The target was Immunity protein 50 from Gammaproteobacteria, or possibly one domain of it. The site, made mostly of strands and loops with a short helical stretch, was engaged by an antibody Fv.

Target sequence: MNWREMDLFRGIDLNDSFVLGWHSEDDRLVFDLEMSIWPESEYYHAPKEREYTCYRRGTLIFEGFKSVKGLLPMAEARSSNDASGEADYGNIDTLVIRPGSAQIIGDFGSVEIAGGTCALSIST

Starting design: VH: QVQLVQSGAEVKKPGASVKVSCKAFGYTFTVYIMHWVRQAPGQGLEWVGWIRPDSGPTRYAQKFQGRVTMTRDTSISTAYMELSRLRSDDTAVYYCARDLRSPYKDYFDYWGQGTMVTVSS VL: DIQMTQSPSSVSASVGDRVTIACQASQSLNDYLNWYQQRPGKAPQLLIYKASTLQSGVPSRFSGSGSGTDFTLTINSLQPEDFATYYCQQAYTSFHTFGGGTKLEIK

In silico complex, binder last:
């Protein structure tokens, strides 16, 4: 199932959300995001002055998995700074959840996650 | 009326750089993503990258990473694409195109007229 | 990466004909596929988005169909202004891959 079809990401544009970093601890992998939020989301508010859309900080969390393959260390991943001065590691190009696995692709790597669950935490 | 007006044709030598401009009219410049697409003579369309004009984030096709820089000046509603270390195979028409991107739709509804960039010795 | 294959690469037709152009993706796009028309010497113009939705101002003789991996653009009752090159584009990922194009020529 692609992220666009998942209720978890309703009103969230992952292709326009920015990866600010990631880290892993035991069987937990966390992506720090600046999320692009749209009116279909319960987290939506009118865009602030000069914003493209509503943006919120949050985390995408994978936990309880058996293995993770294809994730780059942050030191090896391509990053950039924009005129806002904030560093980013690009967008989430693909996120697909299958029974017993997940695939997430971006400048952080072409990542395959076996087992576990996916959760989202959004700042208010 | 929405309109994207690009800078004029350029002739460059190999190793030089070129900077193409795209001025937006008839809409709020910062609300739409600006894409750049090129087309070599007799060839298809090739996506180069995009810029979010509000805060300036960019994303480039891998092929152009390290050679392309996209910028904007929001005070004059203008996007820019600069391509460095030019080669003869960079000869193409370069288009800007507008996209109101959302989770449920993503398409280029308005295009600039194109800028011919010719790279020859 | 998603590969986009258009067929045929060119087609000759007469005014009034019905023409069908195919686009295939290497993986499912659901309905996140767009069609553009490019007349000689002009910028591309959006015809159809989300596989089958006509852009405002596009004549009803154009229609799009398909989902998943197989998509079709159909032109009913071809007009002189329809002689152009047609491109499909996937919008399923953050990359905006175009098909190779189909050139429609007057017979």
């Amino acid at each position: 199932m692609n992220w666009r079809e998942m209720d978890l990401f309703r009103g969230i544009d992952l292709n326009d959300s920015f990866v600010l970093g990631w880290h892993s601890e035991d069987d937990r992998l966390v992506f720090d995001l600046e999320m692009s939020i749209w009116p279909e989301s319960e987290y939506y508010h009118a865009p602030k002055e000069r914003e493209y859309t509503c943006y919120r900080r949050g985390t995408l969390i994978f936990e309880g998995f058996k293995s993770v393959k294809g994730l780059l260390p942050m030191a090896e991943a391509r990053s950039s700074n924009d005129a806002s001065g904030e560093a980013d590691y690009g967008n989430i190009d693909t996120l697909v959840i299958r029974p017993g696995s997940a695939q997430i692709i971006g400048d952080f790597g072409s990542v395959e996650i076996a087992g576990g669950t996916c959760a989202l935490s959004i700042s208010t | 009326q929405v309109q994207l007006v690009q800078s004029g044709a350029e002739v460059k030598k190999p190793g030089a750089s070129v900077k193409v401009s795209c001025k937006a009219f008839g809409y709020t410049f910062t609300v739409y993503i600006m894409h750049w697409v090129r087309q070599a003579p007799g060839q298809g369309l090739e996506w180069v990258g995009w810029i979010r004009p509000d805060s300036g984030p960019t994303r480039y096709a891998q092929k152009f990473q390290g050679r392309v820089t996209m910028t904007r000046d929001t005070s004059i509603s203008t996007a820019y694409m600069e391509l460095s270390r030019l080669r003869s195979d960079d000869t193409a028409v370069y288009y800007c195109a507008r996209d109101l991107r959302s989770p449920y739709k993503d398409y280029f509804d308005y295009w600039g007229q194109g800028t011919m960039v010719t790279v020859s010795s | 990466d998603i590969q986009m294959t258009q067929s045929p690469s060119s087609v000759s037709a007469s005014v009034g004909d019905r023409v069908t152009i195919a686009c295939q993706a290497s993986q499912s796009l659901n309905d996140y596929l767009n069609w553009y028309q490019q007349r000689p010497g002009k910028a591309p113009q959006l015809l159809i988005y989300k596989a089958s939705t006509l852009q405002s101002g596009v004549p009803s003789r154009f229609s799009g169909s398909g989902s998943g991996t197989d998509f079709t653009l159909t032109i009913n009752s071809l007009q002189p202004e329809d002689f152009a090159t047609y491109y499909c584009q996937q919008a399923y990922t953050s990359f905006h891959t175009f098909g190779g194009g189909t050139k429609l020529e007057i017979k």

All structures and effects on binding described here were computed, and none was measured in a laboratory. Numbering is sequential along each chain. Each variant was built on the best design so far, called the template, and compared with it.

## Heavy-chain D54E

In CDR-H2, heavy-chain Asp54 lay against target Glu51 and Tyr52 and hydrogen-bonded to the Tyr52 backbone. D54E was predicted to diminish binding and was dropped. The variant could not be placed reliably, so it is only an inference that the longer side chain overshot that backbone bond.

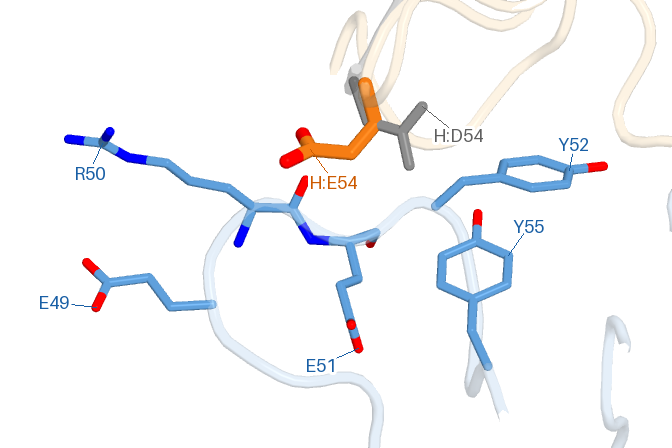
Heavy-chain D54E is laid onto the template's pose near target Glu51, Tyr52 and Tyr55, with the old side chain gray, the new one orange and target residues blue. Here and below, any dashes link polar atoms that lie close in one sampled model; the text counts only contacts that most of the models share.

## Heavy-chain P57R + light-chain N30L

Heavy-chain Pro57 touched target Phe18 and Asp82, while light-chain Asn30 hydrogen-bonded to target Glu5. Predicted affinity increased greatly, and this variant became the template.

The new arginine kept the proline's contacts and added salt bridges to target Glu34, Asp82, Glu86 and Asp88, despite lying near the target's own Arg57. The leucine rested against target Arg4. A long, positive side chain suits such an acidic cluster, although this pairing could not apportion the gain.

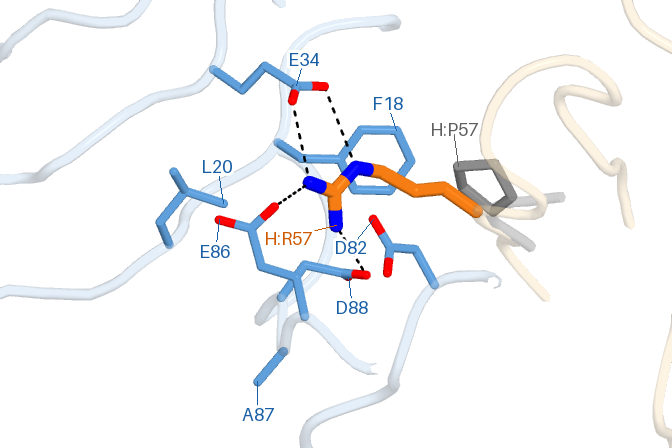
Heavy-chain P57R is shown with target Phe18, Glu34, Asp82, Glu86 and Asp88.

## Heavy-chain Y104E + light-chain S94N

Heavy-chain Tyr104 grazed target Gly11, and light-chain Ser94 contacted target Asn91. The pair was predicted to be neutral and was not kept. The asparagine hydrogen-bonded to target Asn91 and the Asn15 backbone, while the glutamate approached target Glu40, so repulsion may have offset the new bonds.

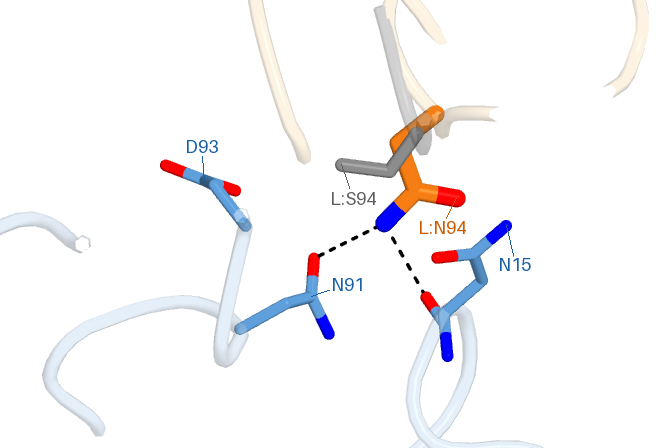
Light-chain S94N is shown with target Asn15, Asn91 and Asp93.

## Heavy-chain P103L

In CDR-H3, heavy-chain Pro103 sat against target Trp38. P103L scored level with the template, which stayed in place. Leucine also reached target Gly11, Asp13 and Glu40, but these largely polar neighbors probably offered little to a hydrophobic side chain.

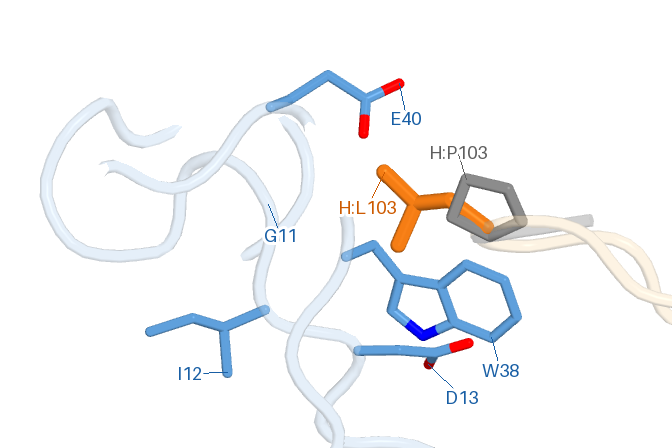
Heavy-chain P103L appears beside target Gly11, Asp13, Trp38 and Glu40.

## Heavy-chain S55N + T58I

Heavy-chain Ser55 shared a backbone-to-backbone hydrogen bond with target Ala83, and heavy-chain Thr58 brushed target Phe18. Predicted affinity hardly moved, and neither substitution was retained. The backbone bond, which needs no particular side chain, survived, and the isoleucine met target Ser80 without evident benefit.

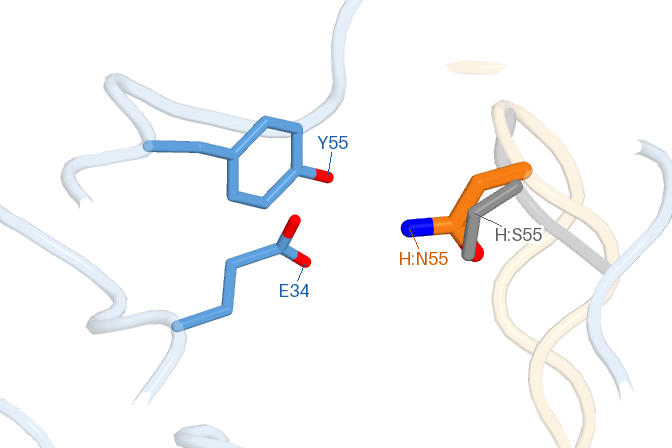
Heavy-chain S55N is shown with target Glu34 and Tyr55.

## Heavy-chain R57H + R101M

Heavy-chain Arg57 bridged the acidic cluster, and heavy-chain Arg101 leaned on target Tyr52. The variant was predicted to bind far more weakly and was discarded. No dependable pose emerged. A shorter, mostly uncharged histidine would plausibly forfeit the salt bridges, but the methionine may also have contributed.

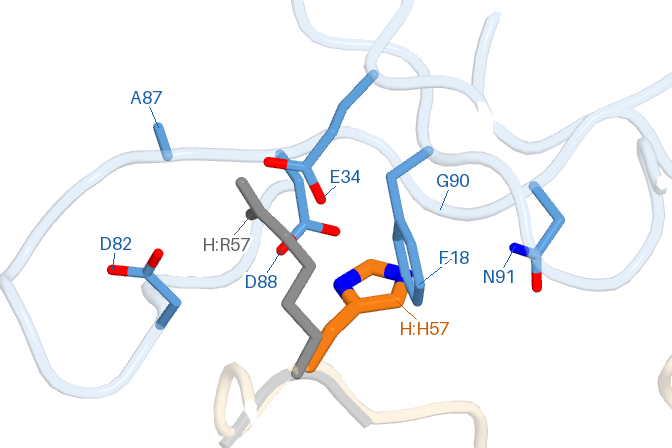
Heavy-chain R57H is overlaid on the template's pose near target Phe18, Glu34, Asp82 and Asp88.

## Heavy-chain D99L + light-chain A91S

Heavy-chain Asp99 had no consistent target contact, and light-chain Ala91 only skimmed target Arg4 and Asn15. These substitutions were predicted to be neutral and were left out. Both replacements remained just as uninvolved, which probably explains the result.

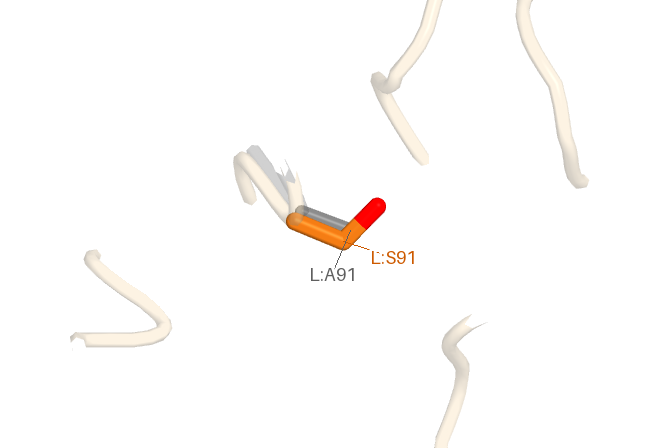
Light-chain A91S is shown with no target residue close enough to draw.

## Light-chain H96K

In CDR-L3, light-chain His96 made no lasting contact with the target. H96K was predicted to boost binding and entered the template. The lysine only grazed target Asn15, while heavy-chain Arg52 regained a hydrogen bond to target Tyr55 seen in the starting design. Added positive charge near an acidic surface may have helped, but the direct contacts do not explain the gain.

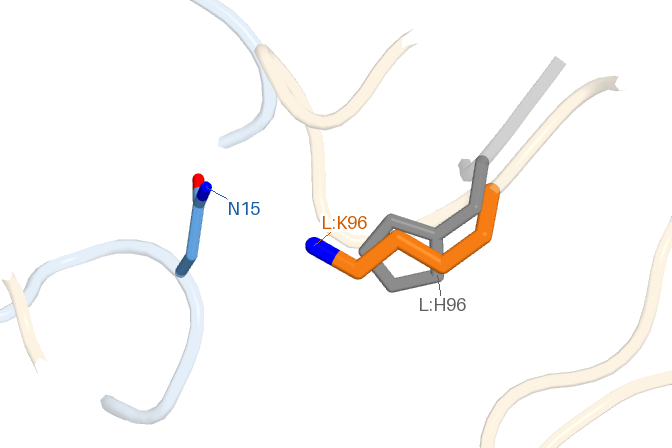
Light-chain H96K appears near target Asn15.

## Light-chain F95R

The adjacent light-chain Phe95 rested against target Asp93. F95R was predicted to be beneficial and was carried forward. The arginine formed a salt bridge with target Asp107, and heavy-chain Arg59 gained a hydrogen bond to the backbone of target Asn91. A cation likely suited these carboxylates better than a nonpolar ring did.

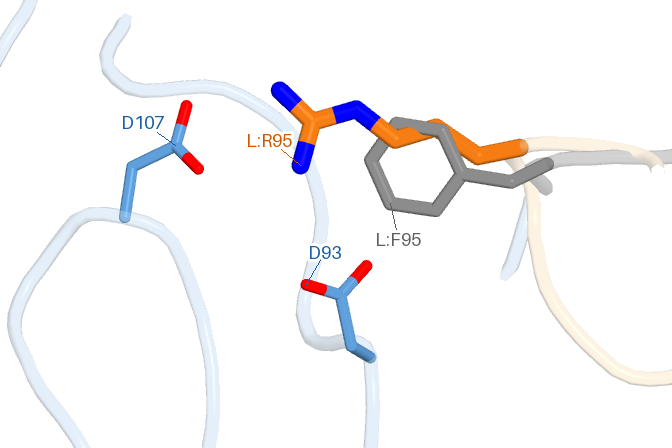
Light-chain F95R is shown with target Asp93 and Asp107.

## Light-chain Y32D

In CDR-L1, light-chain Tyr32 lay against target Arg4. Y32D left predicted affinity about the same and was not adopted. Aspartate made a salt bridge with that arginine, apparently an even trade for the ring's packing.

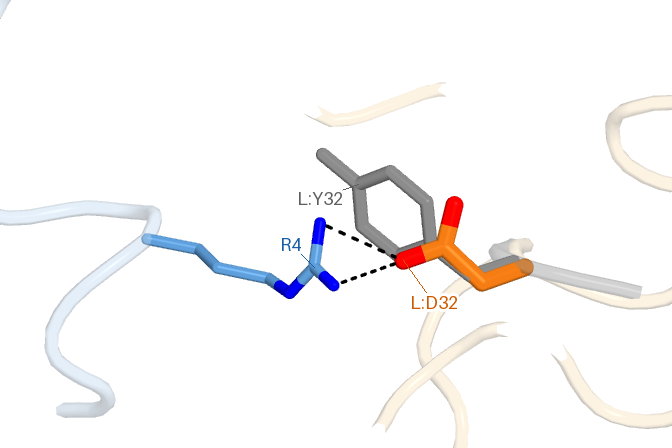
Light-chain Y32D appears beside target Arg4.

## Heavy-chain R57I

In this template, heavy-chain Arg57 touched target Phe18 and Asp82 and formed salt bridges with target Glu34 and Asp88. R57I was predicted to be strongly deleterious and was rejected. Isoleucine kept only the Phe18 contact, and heavy-chain Trp50 lost its hold on that same target ring. As a lone substitution, it showed that this position mattered, most likely through charge and reach.

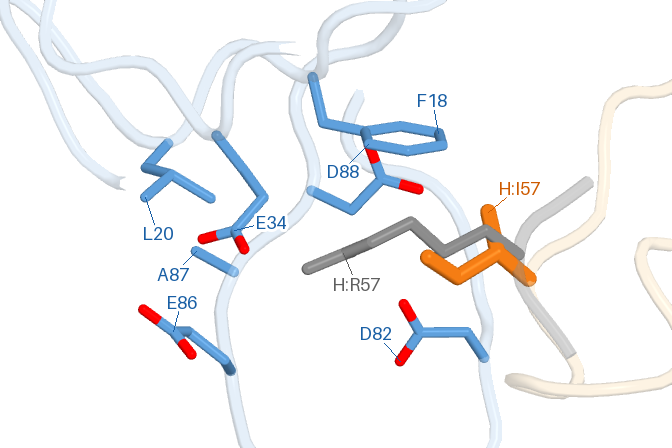
Heavy-chain R57I is shown with target Phe18, Glu34, Asp82 and Asp88.

## Heavy-chain D54K

Heavy-chain Asp54 now touched target Glu51 and hydrogen-bonded to target Tyr55 and the Tyr52 backbone. D54K scored far below the template and was dropped. Lysine retained only the Glu51 contact, and heavy-chain Ile33 came away from target Tyr52. Since glutamate had also been unfavorable, this position seemed to need a short hydrogen-bond acceptor, however acidic the wider site.

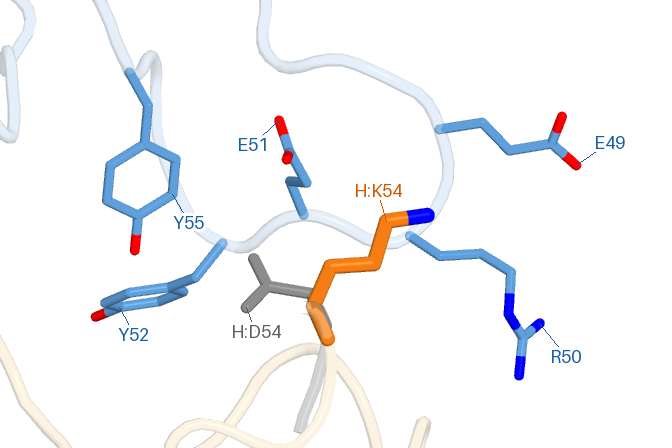
Heavy-chain D54K appears beside target Glu51, Tyr52 and Tyr55.

## Heavy-chain T58M + Y104W

Heavy-chain Thr58 lightly touched target Phe18, as heavy-chain Tyr104 did target Arg4, Phe9, Gly11 and Ile12. The variant was predicted to bind about as tightly as the template and was set aside. Methionine stayed marginal and tryptophan settled against target Glu40, suggesting that extra bulk achieved little here.

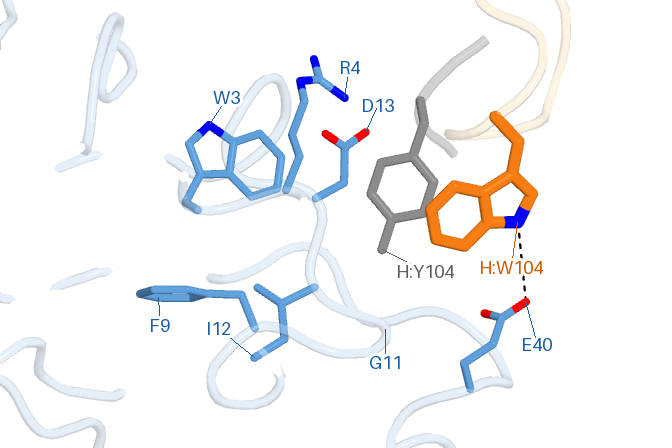
Heavy-chain Y104W is shown with target Arg4, Phe9, Gly11, Ile12 and Glu40.

## Light-chain Y32F

Y32F removed the hydroxyl from light-chain Tyr32, which contacted target Arg4. It was predicted to be neutral, so tyrosine stayed. Phenylalanine preserved the contact, implying that the hydroxyl contributed little.

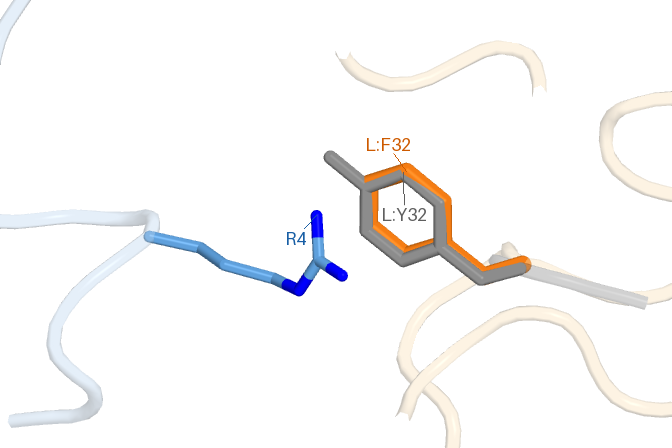
Light-chain Y32F is shown with target Arg4.

## Heavy-chain V31F

In CDR-H1, heavy-chain Val31 nestled against target Arg50 and Glu51. V31F scored on a par with the template and was not kept. Phenylalanine touched the same loop residues, so valine probably already supplied the useful packing.

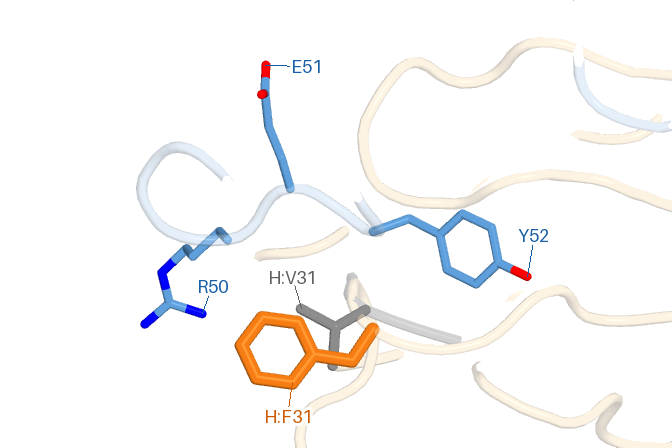
Heavy-chain V31F appears near target Arg50, Glu51 and Tyr52.

## Heavy-chain V31A

V31A shortened the same valine beside target Arg50 and Glu51. Predicted affinity decreased, and valine was retained. Alanine lost both contacts and merely brushed target Tyr52, while heavy-chain Arg101 lost a hydrogen bond to the backbone of target Glu51. Together with V31F, this suggested a minimum side-chain size.

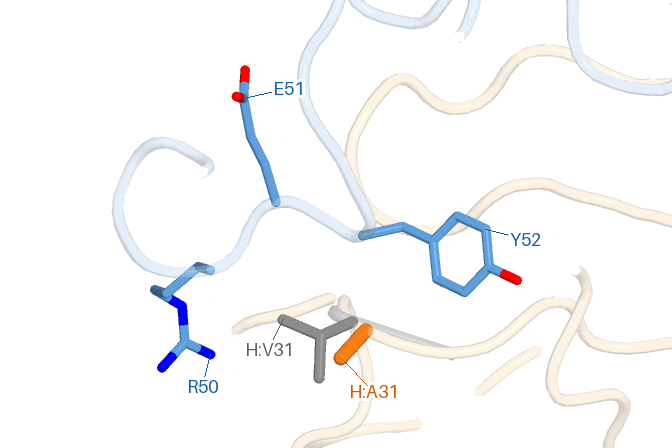
Heavy-chain V31A is shown with target Arg50, Glu51 and Tyr52.

## Heavy-chain R57K + S102K

Heavy-chain Arg57 paired with target Glu34 and Asp88, and the backbone of heavy-chain Ser102 hydrogen-bonded to target Tyr52. The variant was predicted to bind more weakly and was not adopted.

Heavy-chain Lys57 still touched target Phe18 but formed a salt bridge only with target Asp82. Heavy-chain Lys102 met target Trp38 and lacked the backbone bond. Lysine may span several carboxylates less well than arginine's broad guanidinium group, though either substitution could have caused the decline.

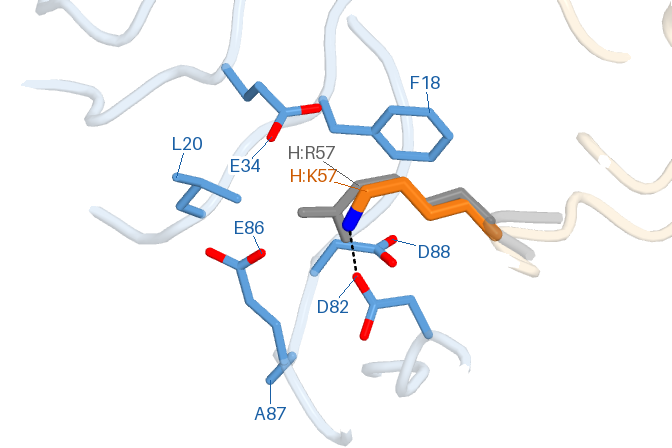
Heavy-chain R57K is shown with target Phe18, Glu34, Asp82 and Asp88.

## The final design

The best design combined heavy-chain P57R with light-chain N30L + F95R + H96K. It was predicted to bind far more tightly than the starting design, and its interface was modelled with confidence.

Final design: VH: QVQLVQSGAEVKKPGASVKVSCKAFGYTFTVYIMHWVRQAPGQGLEWVGWIRPDSGRTRYAQKFQGRVTMTRDTSISTAYMELSRLRSDDTAVYYCARDLRSPYKDYFDYWGQGTMVTVSS VL: DIQMTQSPSSVSASVGDRVTIACQASQSLLDYLNWYQQRPGKAPQLLIYKASTLQSGVPSRFSGSGSGTDFTLTINSLQPEDFATYYCQQAYTSRKTFGGGTKLEIK

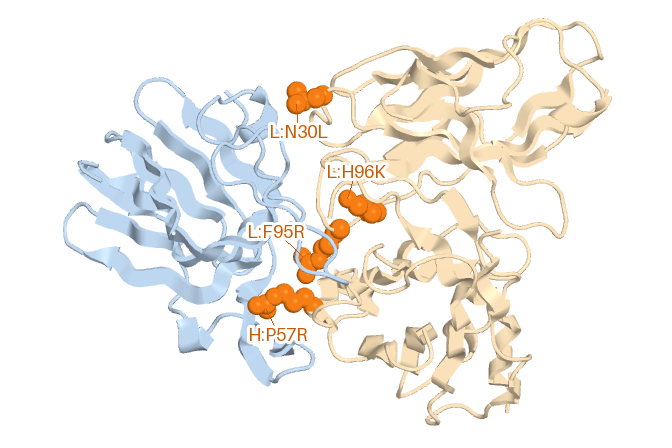
The final complex is shown with the target pale blue, the binder pale orange and side chains that differ from the start as orange spheres.

## What this target wants

The predictions favored an interface centered on CDR-H2, with arginine at heavy-chain 57 facing target Glu34 and Asp88, and aspartate at heavy-chain 54 bonding to target Tyr52 and Tyr55. Heavy-chain Arg52 formed salt bridges with target Asp16 and Glu34, as heavy-chain Arg59 did with target Asp93 and Asp107, though neither was varied.

They also favored a basic CDR-L3, with light-chain Arg95 reaching target Asp107 and light-chain Lys96 alongside, and a hydrophobic side chain at least valine's size at heavy-chain 31. Light-chain 32 and heavy-chain 58, 103 and 104 tolerated the substitutions tried without gain.

The predictions argued against replacing heavy-chain Arg57, shrinking heavy-chain Val31, and lengthening heavy-chain Asp54 or reversing its charge. Positive charge helped only in particular places, and not at the cost of that aspartate's hydrogen bonds.